Engineer: The target is a DUF493 domain-containing protein from Xanthomonadales.

Target sequence: MSAETGTDGESAQGLVFPSNHVLIAMGPADDEFRAGLLAALEQAGARRTEAAIDHRYSRTGRYQSVHVEVYVESREELEALYAVIKAHPGVVYRL

Starting nanobody, numbered sequentially: QVQLQESGGGLVQPGGSLRLSCAASGTYILGVLLGWYRQAPGKERELVASILSEFMINYAESVEGRFTISRDNVKNTLYLQMNSLKPEDTAMYYCRDGMEDSWGQGTQVTVSS

Predicted complex (target, then binder):
């Protein structure tokens, strides 16, 4: 079974550009974290699509997962946006 | 309510391979920081690998180049491919959902010299 939405860690090489991509970030469950993250992405030149920003809280309310759809023209552009996310205060990307 | 069930452990010779699976239920795992931990007898539980997305994967230094974490969002399952196994990799392996702070019951990996 080789669906296009299959294994993340092994299928990353199949991305086609230009394309829309959903950026994913995890961090504290407060509005300021989400707003600050969106501002940082905007300052870095992220081209958000018309899709609504989506977020989900953990059951305890400790964390949120933020999903932002962007238009990107290259893997390098996409990787640069993820570098912005990794550098943003409060982002959790390793255990 | 998230529940995690590991499988795929077993006895293997040094240099061998195993693939661990962690089936998640109770939520969709996309956008969740997931990880594999291990605990050998008499040692602290340690992080082996974690994944939030294909662009946010981390490995412990001791397993980098030998182990590969991945997930299947359709099957809602986390994987750990373990190659070039060593006796030092012998441990109970646990799947963790870092967002909900949930753990599986573990699967034993034994690398017998």
């Amino acid at each position: 079974m080789s669906a296009e939405t299959g294994t993340d860690g092994e299928s990353a090489q199949g991305l086609v550009f230009p394309s829309n991509h959903v950026l994913i970030a995890m961090g504290p469950a407060d509005d300021e974290f989400r707003a600050g993250l969106l501002a940082a992405l905007e300052q870095a030149g992220a081209r958000r699509t018309e899709a609504a920003i989506d977020h989900r809280y953990s059951r305890t309310g400790r964390y949120q997962s933020v999903h932002v759809e962007v238009y990107v023209e290259s893997r390098e552009e996409l990787e640069a946006l993820y570098a912005v996310i990794k550098a943003h205060p409060g982002v959790v990307y390793r255990l | 309510q998230v529940q995690l069930q590991e499988s795929g452990g077993g006895l293997v010779q040094p240099g061998g391979s195993l693939r661990l699976s962690c089936a998640a239920s109770g939520t969709y795992i996309l956008g969740v920081l997931l990880g594999w931990y291990r605990q050998a007898p008499g040692k602290e539980r340690e992080l082996v690998a974690s994944i939030l997305s294909e662009f946010m994967i981390n490995y412990a230094e001791s397993v980098e180049g030998r182990f590969t974490i991945s997930r299947d969002n359709v099957k809602n399952t986390l994987y750990l491919q373990m190659n070039s196994l060593k006796p030092e990799d012998t441990a109970m392996y646990y799947c963790r959902d870092g967002m909900e702070d949930s753990w599986g019951q573990g699967t034993q990996v034994t690398v017998s010299s």

Analyst: All structures and outcomes here are predicted rather than measured, so real binding may differ.

Engineer: What happens with Leu34Pro in the nanobody's CDR1 and Glu100Pro in CDR3?

Analyst: The pair comes out far behind the starting design, our parent, in the prediction. Leu34 only grazes target Leu95, while Glu100 lies against target Ser58 and hydrogen-bonds to Arg59's backbone. The variant has no reliable placement, perhaps because proline restricts the backbone.

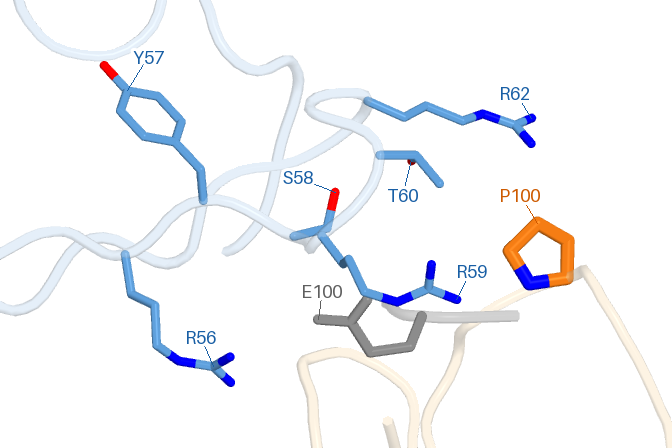
Glu100Pro overlaid on the parent's pose near target Ser58 and Arg59, with the old side chain gray, the new orange and target residues blue. Dashes in these pictures mark polar contacts in a single prediction; only those that persist from model to model count as bonds in the text.

Engineer: And Ser50Tyr in CDR2 with Met99Asn in CDR3?

Analyst: They underperform badly in silico, leaving the binding mode uncertain. In the parent, Ser50 touches target Leu95, and Met99 lies among target Met26, Tyr57 and Ser65. Tyrosine may crowd the first site, or short, polar asparagine may underfill the second.

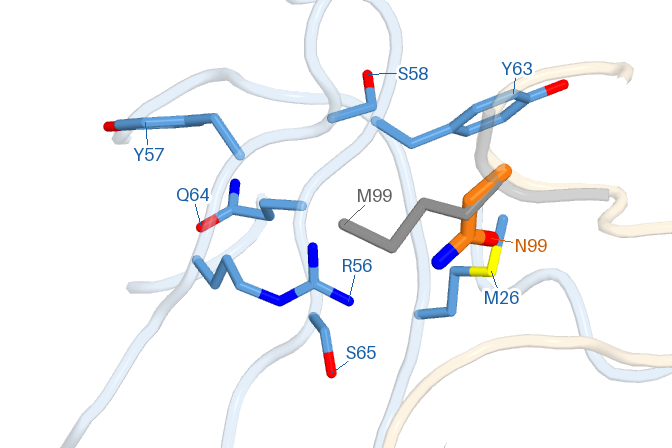
Met99Asn overlaid on the parent's pose near target Met26, Tyr57 and Ser65.

Engineer: Suppose Leu34Pro comes with Glu100Met?

Analyst: That comes out behind in the prediction. Neither new residue keeps a steady contact, so position 100's bond to target Arg59 disappears. The nanobody shifts, and its Gly31 loses a bond to target Ser65. Either replacement could be responsible.

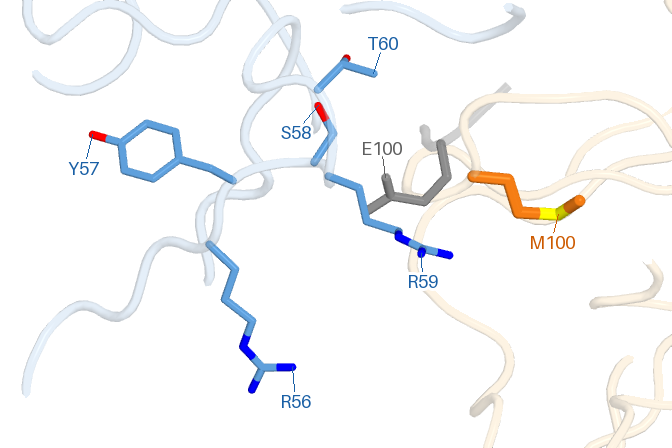
Glu100Met beside target Ser58 and Arg59.

Engineer: What about Leu30Ile and Gly35Phe, around CDR1?

Analyst: They finish about level in silico, so the parent stays. Ile30 keeps leucine's contact with target Ile24 and adds a backbone bond to Arg56. Phe35 presses on target Leu95, which glycine only brushed, but binder Tyr37, Leu47 and Ser50 let go of it. Gains and losses may cancel.

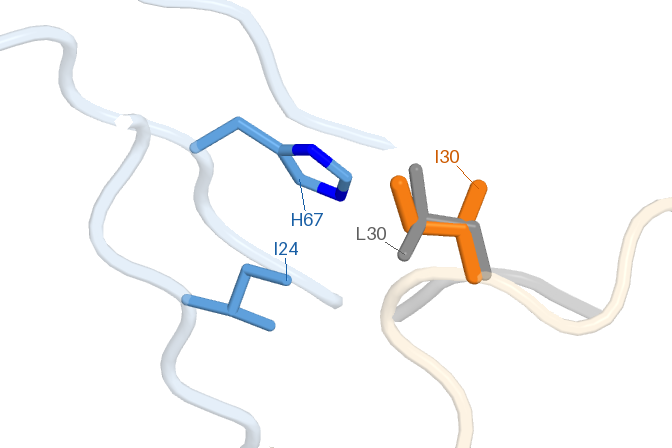
Leu30Ile near target Ile24 and His67.

Engineer: Next, Val32Asp in CDR1 and Glu54Gly in CDR2?

Analyst: This step comes out ahead in the prediction and becomes the parent. Valine scarcely reaches target Arg56, whereas Asp32, in a shifted pose, rests on target Ile24 and hydrogen-bonds to Ser65 and His67. Position 54 gives up only a faint touch on target Leu15. Aspartate plausibly suits those polar strand residues, though the glycine may contribute.

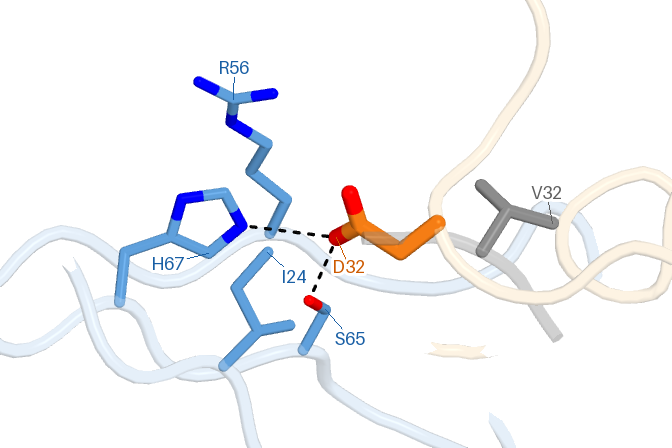
Val32Asp among target Ile24, Arg56, Ser65 and His67.

Engineer: How does Asp32Glu fare with Asn58Asp in CDR2?

Analyst: The combination underperforms in silico. Glu32 retains the hydrogen bonds but loses the packing against target Ile24 and Ser65. Binder position 58 trades its bond to target Tyr93's backbone, and its packing on Arg94, for a salt bridge with Arg94.

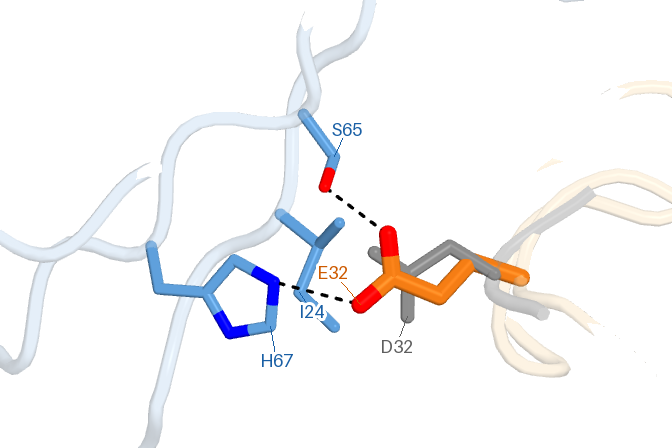
Asp32Glu beside target Ile24, Ser65 and His67.

Engineer: And Asp32Glu alone?

Analyst: It also falls behind in the prediction. Glutamate still reaches target Ile24 and His67 and forms a salt bridge with Arg56, but leaves Ser65. With the charge unchanged, aspartate's shorter reach seems to fit better.

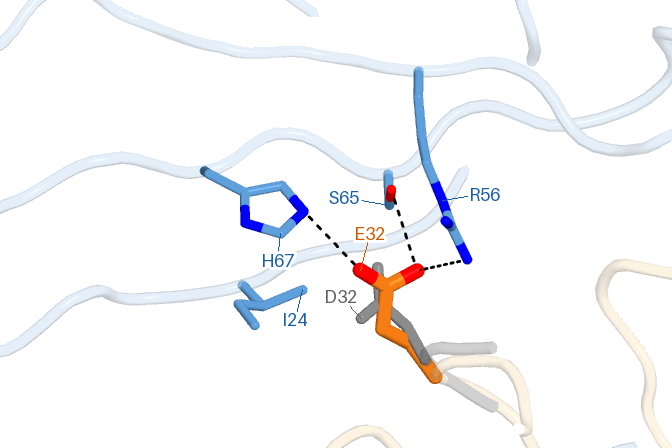
Asp32Glu among target Ile24, Arg56, Ser65 and His67.

Engineer: What do Leu34Phe and Ser50Phe do?

Analyst: They underperform heavily in silico, with no dependable pose. Leu34 skims target Leu95 and Ser50 sits against it, so the added rings may overcrowd the space around the target's C-terminus.

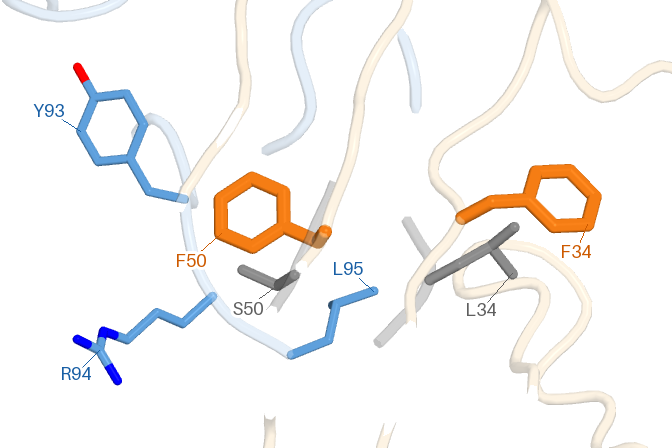
Ser50Phe and Leu34Phe near target Tyr93, Arg94 and Leu95.

Engineer: What about reversing a charge with Glu100Lys?

Analyst: The prediction puts it behind the parent. Lysine keeps the backbone bond to target Arg59 but loses glutamate's packing and salt bridge there, and the pose moves. This arginine-rich stretch probably prefers an acidic partner.

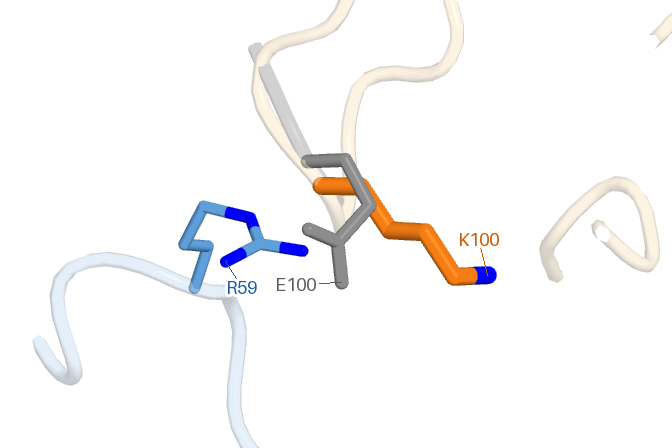
Glu100Lys beside target Arg59.

Engineer: And Gly35Lys with Ser50Pro?

Analyst: Far behind in the prediction, and the complex is poorly defined. Both original residues are small and lie near target Leu95. Lysine could bury a charge there, while proline could disturb the nanobody's own strand.

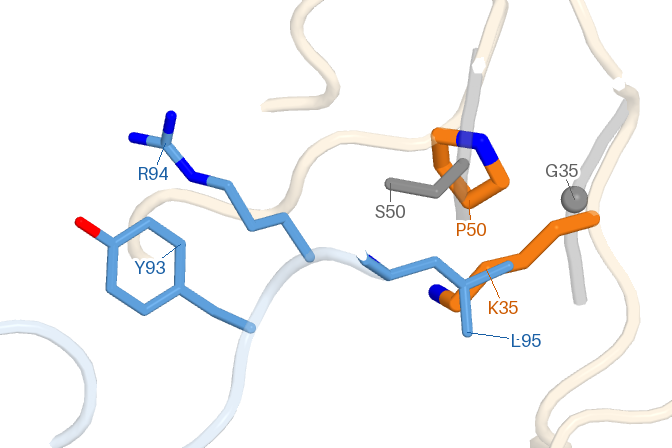
Ser50Pro and Gly35Lys overlaid on the parent's pose near target Tyr93, Arg94 and Leu95.

Engineer: What does Asn58Tyr do?

Analyst: It outperforms the parent in silico and is carried forward. Asparagine's bond to target Tyr93's backbone goes, but the ring lies against both Tyr93 and Arg94, and binder Ser50 now bonds to that backbone. Binder Leu33 and Leu47 also gain contacts along this tail. A broad aromatic face likely suits the flat tyrosine and arginine groups.

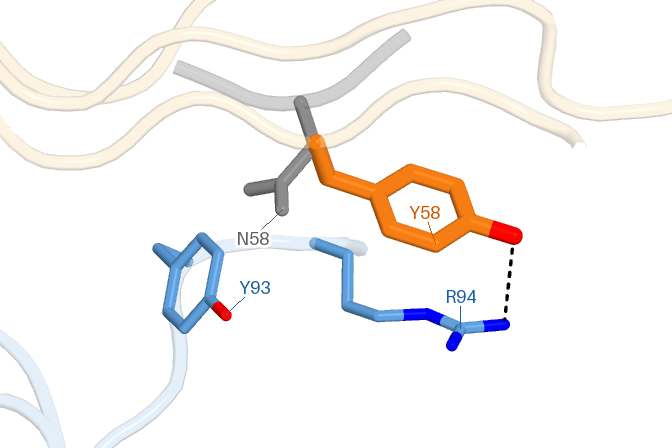
Asn58Tyr against target Tyr93 and Arg94.

Engineer: Then Ser53Asn and Gly54Leu, in CDR2?

Analyst: Together they come out ahead in the prediction, giving a new parent. Serine hardly meets target Tyr82, while Asn53 leans on it and hydrogen-bonds to target Ile24's backbone. Leu54, like glycine, has no stable contact here. Asparagine's longer reach may explain the gain, but its effect isn't isolated.

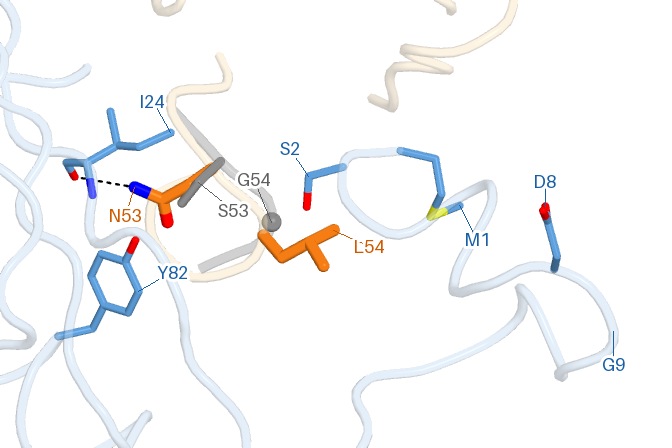
Ser53Asn and Gly54Leu near target Ile24 and Tyr82.

Engineer: How about Leu33Ser in CDR1 with Phe55Ile in CDR2?

Analyst: In silico they underperform by a wide margin. Leu33 spans target Met26, Tyr93 and Leu95; serine packs only against Met26, though it bonds to Leu95's backbone. Phe55 covers target Leu15 and a helix face including Leu78, Glu79 and Tyr82; isoleucine retains only Tyr82. The pose shifts, and lost hydrophobic coverage is a likely cause.

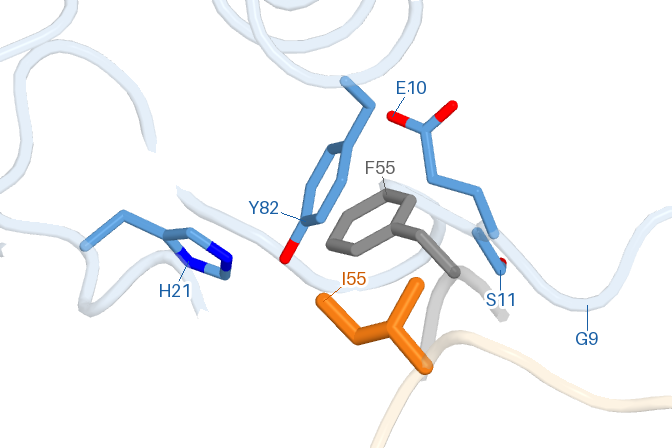
Phe55Ile near target His21 and Tyr82, with the old binder overlaid on the new pose.

Engineer: And Leu52Ile in CDR2 with Gly98Ala in CDR3?

Analyst: This pair outperforms in silico and becomes the parent. Ile52 keeps target Ile24 and Tyr93 but drops Ala25 and Met26, and Ala98 stays as peripheral as glycine. Binder Asn53 swaps its earlier contacts for a hydrogen bond to target Tyr82, while Met99 gains target Ser58. The contacts don't clearly explain the improvement.

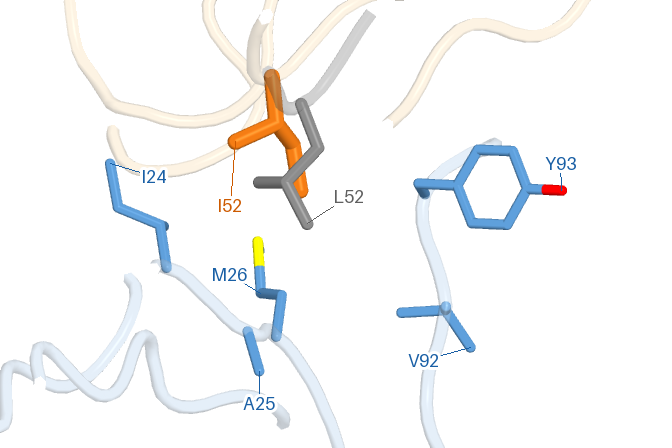
Leu52Ile near target Ile24, Met26 and Tyr93.

Engineer: What follows from Ile52Phe with Arg96Gln in CDR3?

Analyst: They come out far behind in the prediction. Phenylalanine adds target Met26 to isoleucine's contacts, but glutamine loses arginine's bond to target Leu95's backbone. The nanobody moves, and its Leu33 and Tyr37 lose interactions with Leu95 too. That terminal residue presumably carries a carboxylate, which would favor arginine, although the ring may also intrude.

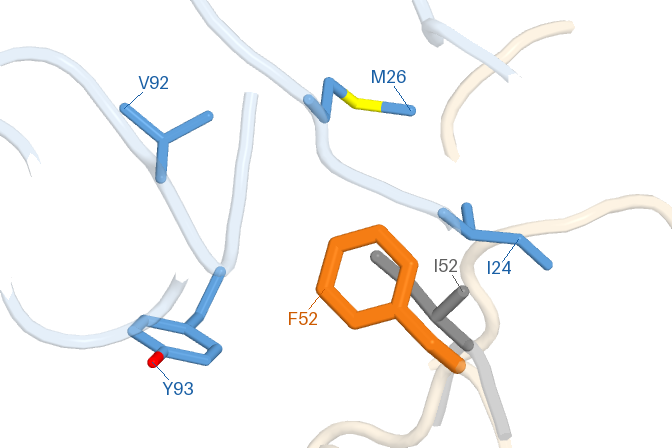
Ile52Phe near target Ile24, Met26 and Tyr93.

Engineer: And Arg96Trp with Met99Tyr?

Analyst: The variant underperforms sharply in silico. Trp96 touches target Leu95 without arginine's hydrogen bond. Tyr99 keeps the backbone pairing with target Arg59 and reaches Tyr57, but abandons Met26 and Ser65. Salt bridges appear elsewhere in the shifted pose, yet apparently cannot offset these losses.

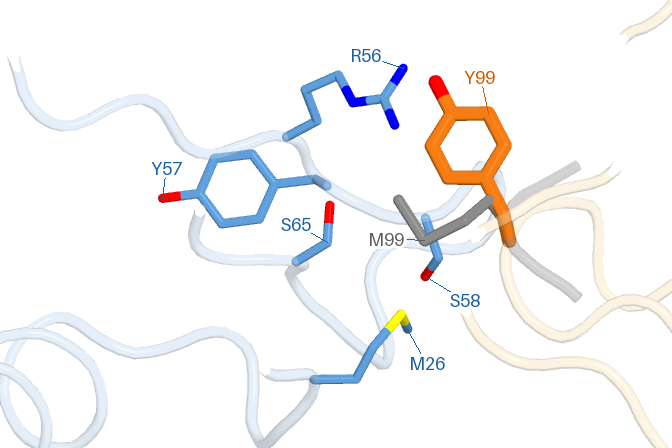
Met99Tyr near target Met26, Arg56, Tyr57 and Ser65.

Engineer: What about Leu54Glu with Glu100Leu?

Analyst: That step lands far behind in the prediction. In this parent Leu54 touches target Ala12, a contact glutamate doesn't hold. Leu100 forfeits a salt bridge to target Arg56 and the backbone bond to Arg59, and the pose changes. Losing that acid fits the Glu100Lys result, though both replacements may matter.

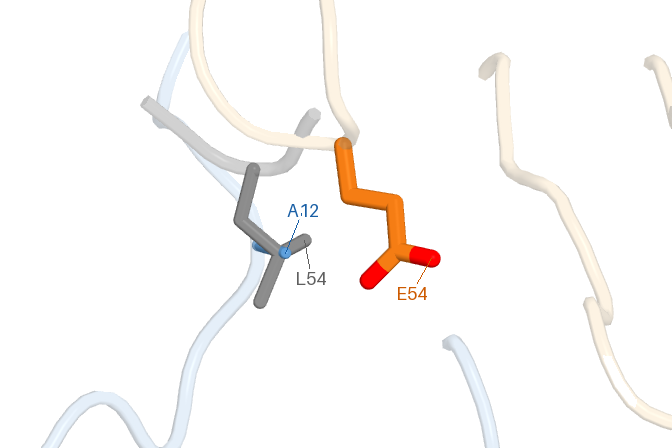
Leu54Glu near target Ala12, with the old binder overlaid on the new pose.

Engineer: And Ile57Glu in CDR2?

Analyst: It underperforms severely in silico. Isoleucine only brushes target Tyr93, and glutamate makes no lasting contact, yet the pose shifts. The contacts don't account for so large a drop; isoleucine may support the nanobody's own loop.

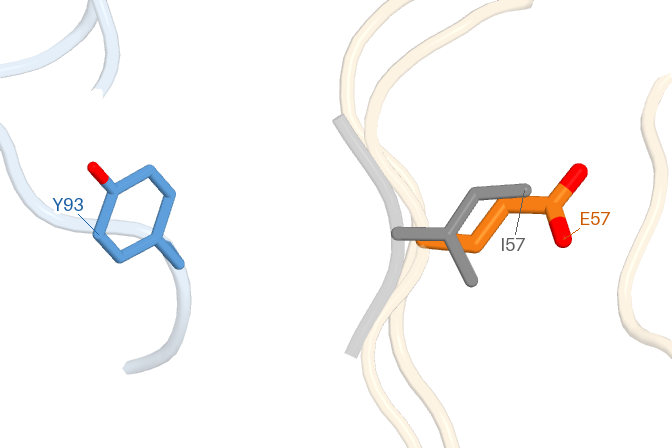
Ile57Glu near target Tyr93.

Engineer: Which design is best overall?

Analyst: The current parent, carrying Val32Asp, Leu52Ile, Ser53Asn, Glu54Leu, Asn58Tyr and Gly98Ala. It comes out far ahead of the start in the prediction, with a confidently modelled interface.

Final sequence: QVQLQESGGGLVQPGGSLRLSCAASGTYILGDLLGWYRQAPGKERELVASIINLFMIYYAESVEGRFTISRDNVKNTLYLQMNSLKPEDTAMYYCRDAMEDSWGQGTQVTVSS

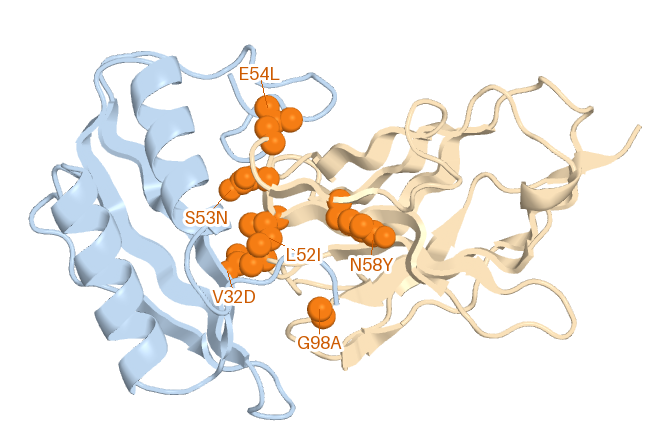
The final complex, with the target pale blue, the binder pale orange and side chains that differ from the start as orange spheres.

Engineer: So what does this target want from a binder?

Analyst: The predictions favor hydrophobic coverage with well-placed polar partners. Binder Leu33 and Ile52 cover target Met26 and Ile24 respectively, and both meet Tyr93. Binder Phe55 and Met56 cover the helix around target Tyr82, which Asn53 hydrogen-bonds. Along the target's tail, the preferred arrangement is an aromatic at binder 58 against Tyr93 and Arg94, with binder Ser50, Tyr37 and Arg96 bonding to the backbone.

The predictions also favor a short acid at binder 32 for target Ser65 and His67, flexible methionine at 99 against target Met26, and glutamate at 100 for target Arg56 and Arg59.

They disfavor Asp32Glu, Glu100Lys and Ile57Glu individually. With less certainty, since these came in pairs, they argue against rings or proline at binder 34 and 50, shrinking 33 or 55, and replacing Arg96 or Met99.